# Editing a nanobody against a Geobacteraceae DUF2442 protein

The surface covered by the nanobody spanned helices, strands and loops of its target, a DUF2442 domain-containing protein from Geobacteraceae. It mixed aromatic and small nonpolar residues with histidines and aspartates.

Target sequence: MYWDVISATVTNHLEFSVTFADGLSGRVKLLPTHLHGVFAPLGDPDMFNRLQVSDGFVSWPGNIDLAPDAMYEAIRRDGEWLLD

Starting nanobody: QVQLVESGGGSVQAGGSLRLSCAASGNTFSIRLMGWFRQAPGKEREGVAALHVITRRTYYADSVKGRFTVSLDNAKNTVYLQMNSLKPEDTALYYCAAAKNPALSGLGDEEDYDYWGQGTQVTVSA

A model of the two together, with the target as the first chain:
């Protein structure tokens, strides 16, 4: 799918850049208010820095993923995705 | 509001199959993730399977991978859980759940889901 992530790189704590299959790129920033539920462990920089791309989406250890379709639409619209 | 109604539960012998249904009604276009949870007597409720409504990706707990399949009939706003090769350990009250958070992917935690059904009982006898 065009919204498949092909690469992602941590740029700062709670922040990473991403490139999609169609060449769209942008940044994602997780605001502290997003760090609840399954996402709570990402507040630890050591955990956040384990960001990886698998099968078209970003993920972290512990089955923590972000939906690539929502990420793509936010970046297409705004150039970035701020998760709150 | 979203209402979720499970059906298809019942009793079956080990090795058998059941198909659960979860019909969603109300403001269903806000839903991004549909999940199935189960709770055995005396245990915490655990995630079993989930399906992302847009990407159609599916996710499974290790204990059910290869045996259970989640699917969506978007025209009926109904998610299914096909359960094959059932074991007595699968005996539980099964809940359908739905989440609005567009970032959520994977099974998620119980607190990530906004809407819950009343549950349907699955009993697997040896």
């Amino acid at each position: 799918m065009y919204w498949d992530v092909i690469s992602a790189t941590v740029t700062n704590h709670l922040e990473f850049s991403v490139t999609f299959a169609d060449g769209l790129s942008g940044r994602v920033k997780l605001l502290p208010t997003h760090l609840h539920g399954v996402f709570a462990p990402l507040g630890d920089p050591d955990m956040f820095n384990r960001l990886q791309v698998s099968d078209g989406f970003v993920s972290w250890p512990g089955n923590i993923d972000l939906a690539p379709d929502a990420m793509y639409e936010a970046i297409r619209r705004d150039g970035e995705w701020l998760l709150d | 509001q979203v209402q979720l109604v499970e059906s298809g539960g019942g009793s079956v012998q080990a090795g058998g199959s059941l198909r659960l249904s979860c019909a969603a009604s109300g403001n269903t276009f806000s839903i991004r993730l549909m999940g199935w949870f189960r709770q055995a007597p005396g245990k915490e409720r655990e995630g079993v399977a989930a399906l992302h409504v847009i990407t159609r990706r599916t996710y499974y707990a290790d204990s059910v991978k290869g045996r259970f399949t989640v699917s969506l009939d978007n025209a009926k706003n109904t998610v299914y859980l096909q359960m094959n090769s059932l074991k007595p350990e699968d005996t539980a009250l099964y809940y359908c759940a739905a989440a609005k958070n567009p970032a959520l992917s994977g099974l998620g935690d119980e607190e990530d889901y906004d809407y819950w059904g009343q549950g349907t009982q699955v009993t697997v006898s040896a």

All structures and effects on binding were computed predictions, plausible perhaps, but never measured. Each variant was built on and compared with the template, meaning the best design so far. Numbering ran sequentially along each chain, without an antibody scheme. The first template was the starting nanobody, which could not be placed reliably on the target.

## Histidine 52 to tyrosine

The first edit enlarged the ring of binder His52, a CDR2 residue with no established contacts. The modelled interface deteriorated. The variant had no reliable placement either, so contacts could not explain the decline.

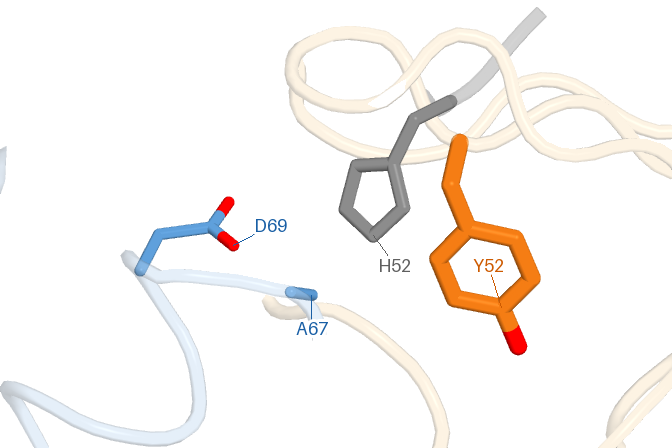
Histidine 52 to tyrosine, with the old side chain in gray, the new one in orange, and target Ala67 and Asp69 in blue. Throughout, dashed lines are the polar contacts of just the one model drawn; the discussion ignores those that don't recur across predictions.

## Asparagine 101 to leucine

In the binder's CDR3, Asn101, whose partners were unknown, traded its amide for a nonpolar side chain of similar size. The modelled interaction got weaker, and the binding mode stayed uncertain.

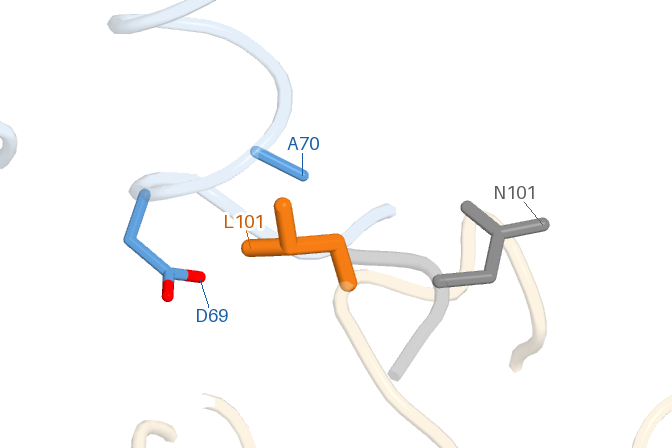
Asparagine 101 to leucine near target Asp69 and Ala70, with the old binder overlaid on the new pose.

## Arginine 57 to tyrosine and leucine 104 to alanine

These edits removed a positive charge from CDR2 and shortened a CDR3 side chain, neither with assignable contacts. Together they made the modelled interaction weaker. No dependable pose emerged, and their effects could not be separated.

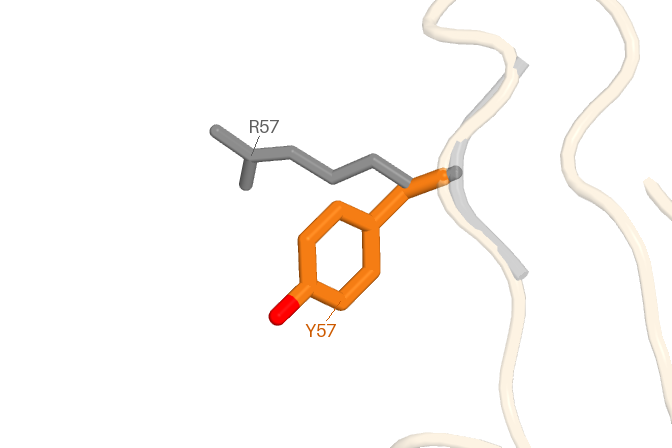
Arginine 57 to tyrosine, with the old binder overlaid on the new pose and no target residue close enough to draw.

## Serine 105 to lysine

Binder Ser105, in CDR3 and without known partners, gave way to a long, positively charged side chain. The modelled interface deteriorated, with the geometry too uncertain to suggest why.

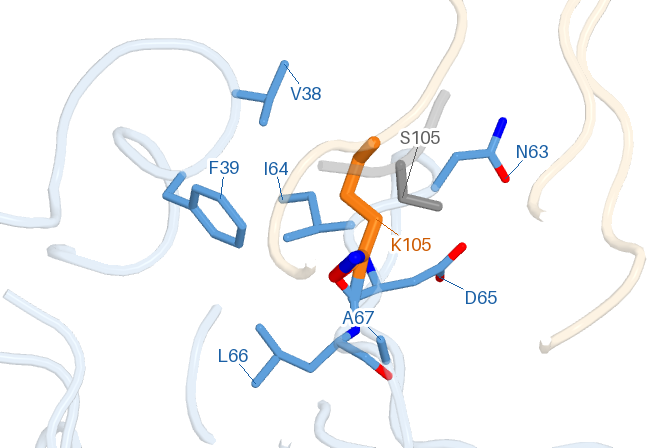
Serine 105 to lysine near target Phe39, Asp65 and Ala67, with the old binder overlaid on the new pose.

## Proline 102 to tyrosine

An aromatic residue replaced binder Pro102, which had no defined contacts. The result was a weaker modelled interaction and another unsettled pose. Proline may have usefully restrained CDR3, though no contacts supported that inference.

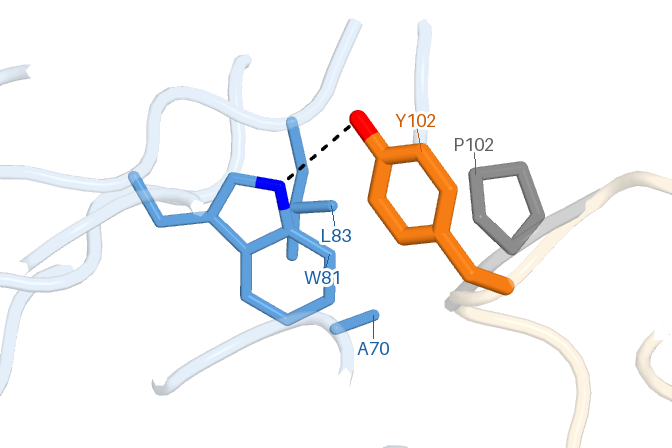
Proline 102 to tyrosine, with target Ala70, Trp81 and Leu83.

## Alanine 103 to arginine

This edit added bulk and charge at binder Ala103, a CDR3 residue whose target neighbours were undetermined. The modelled interface deteriorated. Without a trustworthy placement, the cause remained open.

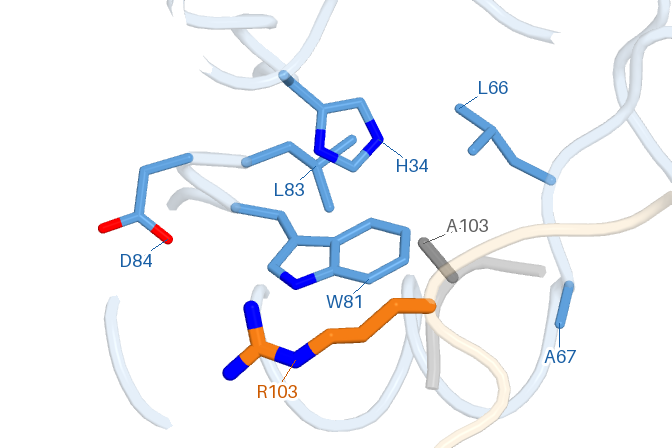
Alanine 103 to arginine, with target residues including His34, Ala67 and Trp81.

## Threonine 55 to glycine and proline 102 to serine

Binder Thr55 in CDR2 and Pro102 in CDR3, both lacking assigned contacts, became more flexible residues. The modelled interaction weakened. Looser loops were a possible cause, but the pose stayed unresolved.

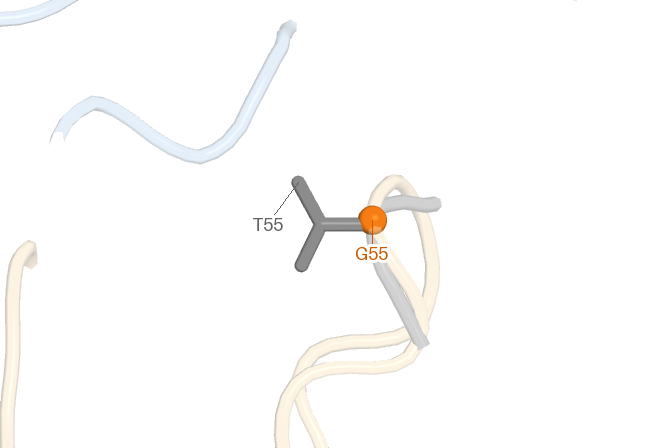
Threonine 55 to glycine, with the old binder overlaid on the new pose and no target residue within drawing range.

## Isoleucine 54 to leucine and serine 105 to arginine

This variant moved a side-chain branch in CDR2 and added positive charge to CDR3, at positions with no known partners. Its modelled interface deteriorated, and it offered no reliable contacts to implicate either edit.

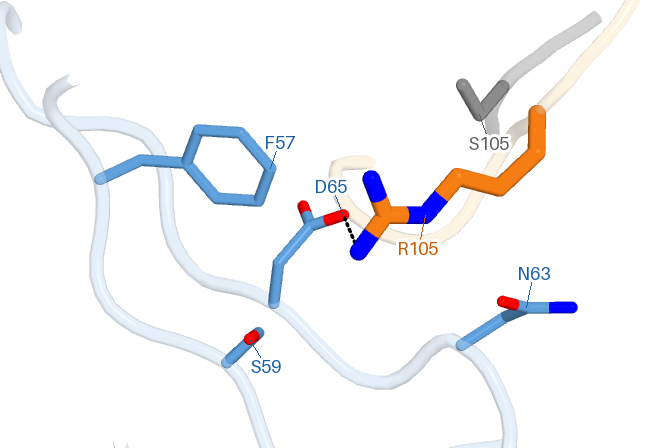
Serine 105 to arginine near target Phe57, Ser59, Asn63 and Asp65, with the old binder overlaid on the new pose.

## Isoleucine 54 to valine and leucine 104 to asparagine

Binder Ile54 was shortened and Leu104 made polar; neither had established contacts. The modelled interaction grew weaker, again without a settled pose. The loss of nonpolar surface may have contributed.

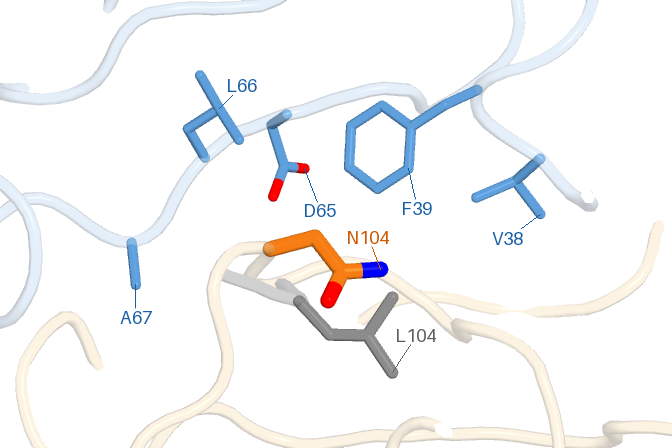
Leucine 104 to asparagine, with target residues including Val38, Phe39 and Leu66.

## Arginine 57 to tyrosine and asparagine 101 to aspartate

Binder Arg57 became aromatic and Asn101 acidic, at positions with no assignable contacts. The modelled interface improved, and both edits entered the template.

The nanobody now had a well-defined placement. Its Tyr57 lay against target Phe57 and hydrogen-bonded to target Asp4 and the backbone of Asp55, while its Asp101 only grazed target His34 and Phe39. Tyrosine's ring and hydroxyl seemed suited to this aromatic and polar patch. However, the same edit had not brought a gain alongside leucine 104 to alanine, so it may have needed binder Leu104, Asp101 or both.

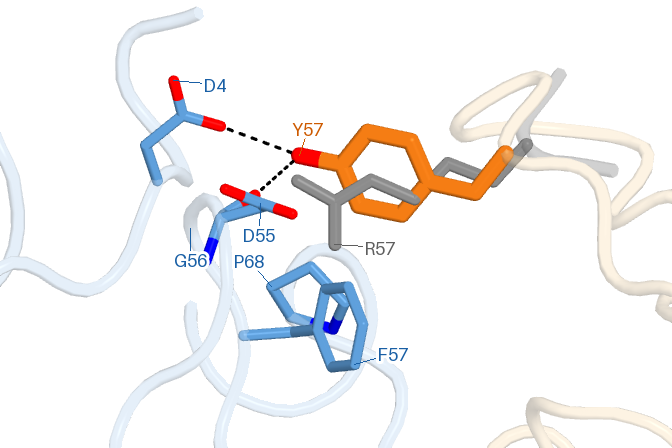
Arginine 57 to tyrosine, with target residues including Asp4, Asp55 and Phe57.

## Leucine 104 to phenylalanine and glutamate 111 to serine

In the template's CDR3, Leu104 rested on target Phe39, while Glu111 contacted target Gly37 and hydrogen-bonded to its backbone. With both replaced, the modelled interaction became far weaker, and the pose was no longer dependable. Crowding by the ring, a serine too short to keep the bond, or both could have been responsible.

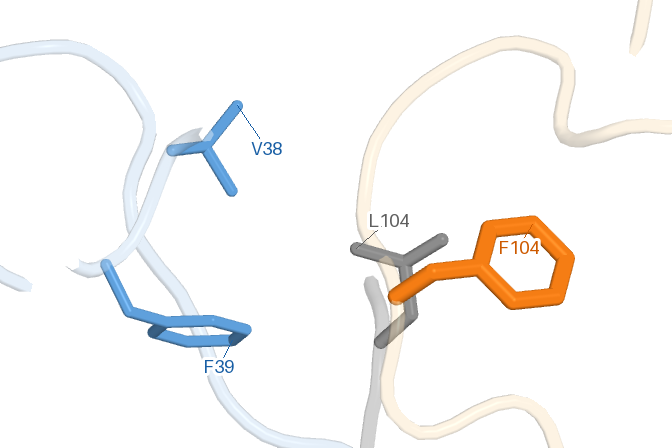
Leucine 104 to phenylalanine, with target Val38 and Phe39.

## Tyrosine 57 to alanine

Binder Tyr57, which touched target Phe57 and bonded to Asp4 and the Asp55 backbone, was trimmed to a methyl side chain. The modelled interface deteriorated sharply, and the nanobody lost its defined placement. This single edit suggested that the tyrosine helped anchor CDR2.

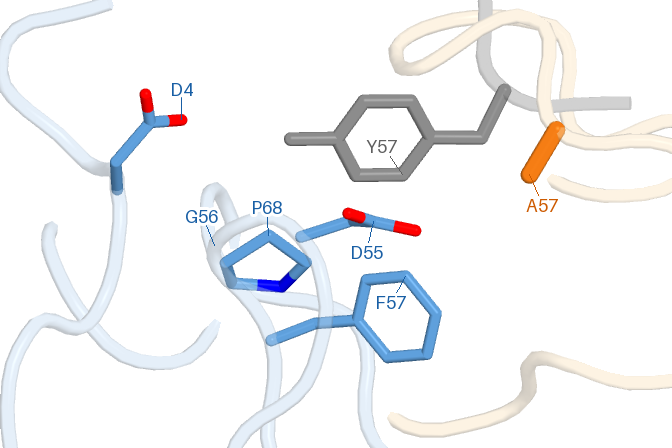
Tyrosine 57 to alanine, with target residues including Asp4, Asp55 and Phe57.

## Serine 105 to valine

Binder Ser105 sat against target Asp65 and Ala67. With valine there, the modelled interaction got weaker. Val105 kept those neighbours and added target Leu66, but binder Tyr57 lost its hydrogen bond to target Asp4, and binder Asp112 lost its packing against target Val38. Branching close to the backbone may have shifted the nanobody at a cost that outweighed the local gain.

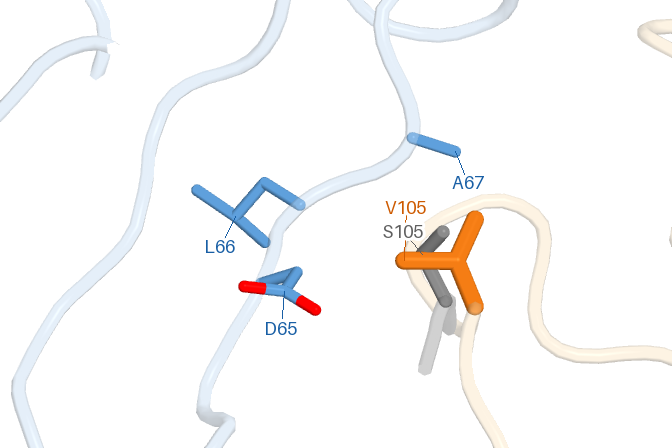
Serine 105 to valine, with target Asp65, Leu66 and Ala67.

## Aspartate 109 to leucine

In CDR3, binder Asp109 lay against target Gly37 and Val38 and hydrogen-bonded to the latter's backbone. Leucine made the modelled interaction stronger and was carried forward.

Leu109 gave up the bond but kept both neighbours, and binder Ala103 gained contact with target Phe39. A nonpolar side chain probably suited this glycine and valine patch, sparing the cost of drawing a carboxylate out of water.

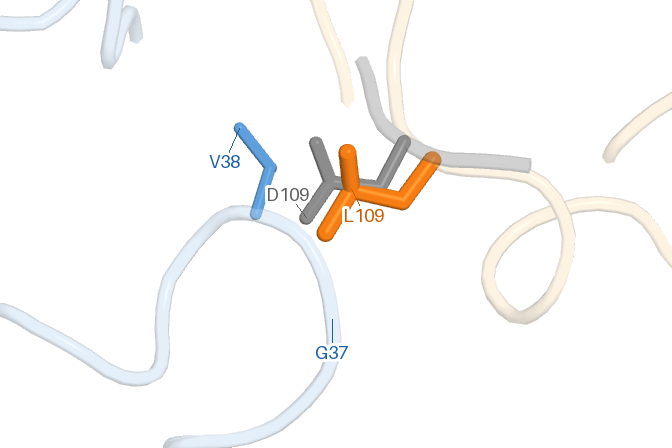
Aspartate 109 to leucine, with target Gly37 and Val38.

## Proline 102 to leucine and aspartate 112 to tryptophan

Binder Pro102 only brushed target Ala67, Ala70 and Trp81, whereas binder Asp112 contacted target Gly37 and hydrogen-bonded to the Val38 backbone. After both CDR3 residues were enlarged, the modelled interface deteriorated greatly, leaving no credible pose. Tryptophan could not have accepted a hydrogen bond as aspartate can, and removing proline may have reshaped the loop, but neither effect was isolated.

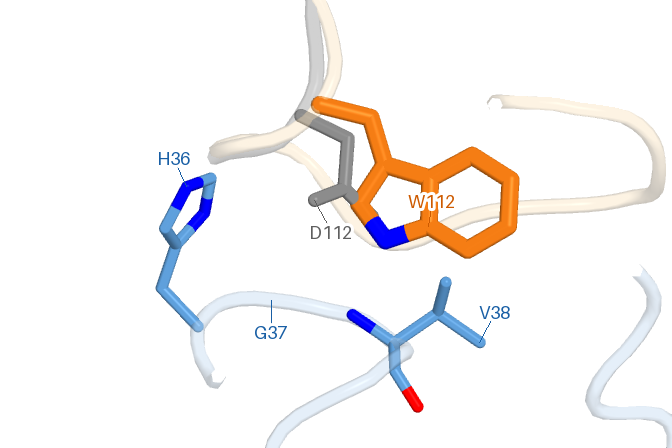
Aspartate 112 to tryptophan near target His36, Gly37 and Val38, with the variant overlaid on the template's pose.

## Tyrosine 57 to phenylalanine and leucine 109 to phenylalanine

In this template, binder Tyr57 rested against target Phe57 without its earlier hydrogen bonds, and binder Leu109 covered target Gly37 and Val38. Phenylalanine at both positions made the modelled interaction much weaker. Each ring kept its predecessor's partners, so the contacts did not explain the drop. The missing hydroxyl and the added bulk both remained candidates.

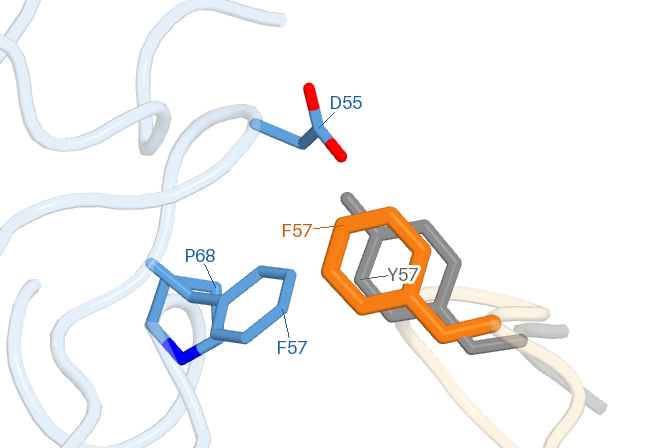
Tyrosine 57 to phenylalanine, with target Asp55, Phe57 and Pro68.

## Serine 105 to phenylalanine

Binder Ser105, still touching target Asp65 and Ala67, was exchanged for a large aromatic residue. The modelled interface improved greatly, and the edit joined the template.

Phe105 retained both contacts and also reached target Phe57, Leu66 and Pro68, although binder Thr55 lost contact with Pro68. The broad, flat ring probably covered nonpolar surface that serine and valine were too small to span. Lysine and arginine had offered length with a charge, though they were tried on the starting design, and arginine only with another edit.

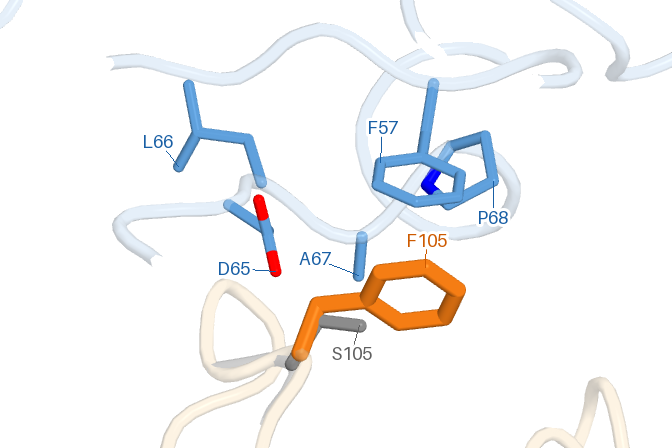
Serine 105 to phenylalanine, with target Phe57, Asp65, Leu66, Ala67 and Pro68.

## Isoleucine 54 to glutamate and aspartate 101 to arginine

Binder Ile54 leaned on target Trp3 and Asp69, while binder Asp101 lightly touched target His34 and Phe39. Adding a charge at the first position and reversing it at the second left the modelled interaction far weaker and the placement uncertain. Glutamate may have been repelled by target Asp69, although the bulky arginine could also have disturbed CDR3.

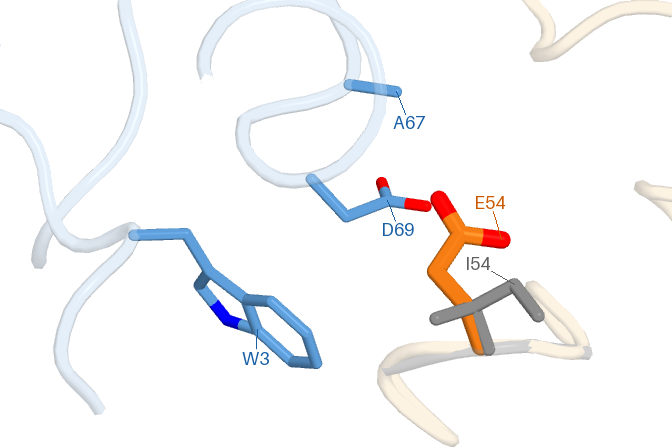
Isoleucine 54 to glutamate near target Trp3, Ala67 and Asp69, with the variant overlaid on the template's pose.

## The final design and what the target favored

The best design combined arginine 57 to tyrosine, asparagine 101 to aspartate, serine 105 to phenylalanine and aspartate 109 to leucine. Its modelled interface was confidently placed and greatly improved over the start.

Final sequence: QVQLVESGGGSVQAGGSLRLSCAASGNTFSIRLMGWFRQAPGKEREGVAALHVITRYTYYADSVKGRFTVSLDNAKNTVYLQMNSLKPEDTALYYCAAAKDPALFGLGLEEDYDYWGQGTQVTVSA

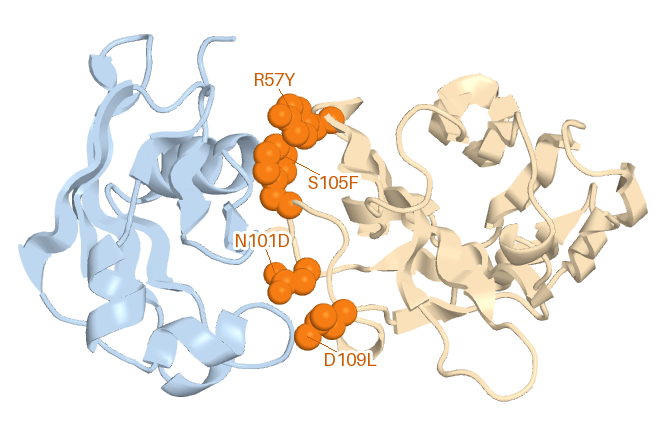
The whole final complex, with the target in pale blue, the binder in pale orange and side chains that differ from the start as orange spheres.

The predictions favored a nonpolar CDR3 core. Binder Phe105 spanned target Phe57 and the stretch from Asp65 to Pro68, and binder Leu104 met target Phe39. The binder's small Ala103 fitted against target Phe39 and Trp81 and formed a backbone-to-backbone hydrogen bond with Ala67. At the target's Gly37 and Val38 loop, the favored arrangement was binder Leu109 for packing, with acidic Glu111 and Asp112 bonding to the target backbone. In CDR2, it was Tyr57 against target Phe57, with binder Ile54 and Thr55 against target Trp3 and Asp69.

The predictions disfavored alanine at binder position 57 and valine at 105 and, in the starting design, tyrosine at 52 or 102, leucine at 101, arginine at 103 and lysine at 105. Paired edits argued more tentatively against replacing binder Ile54, Leu104, Glu111 or Asp112, and against phenylalanine at 57 and 109 together. Overall, they favored an aromatic ring where there was broad surface to cover, leucine against the nonpolar loop, and retained hydrogen bonds from the acidic residues beside it.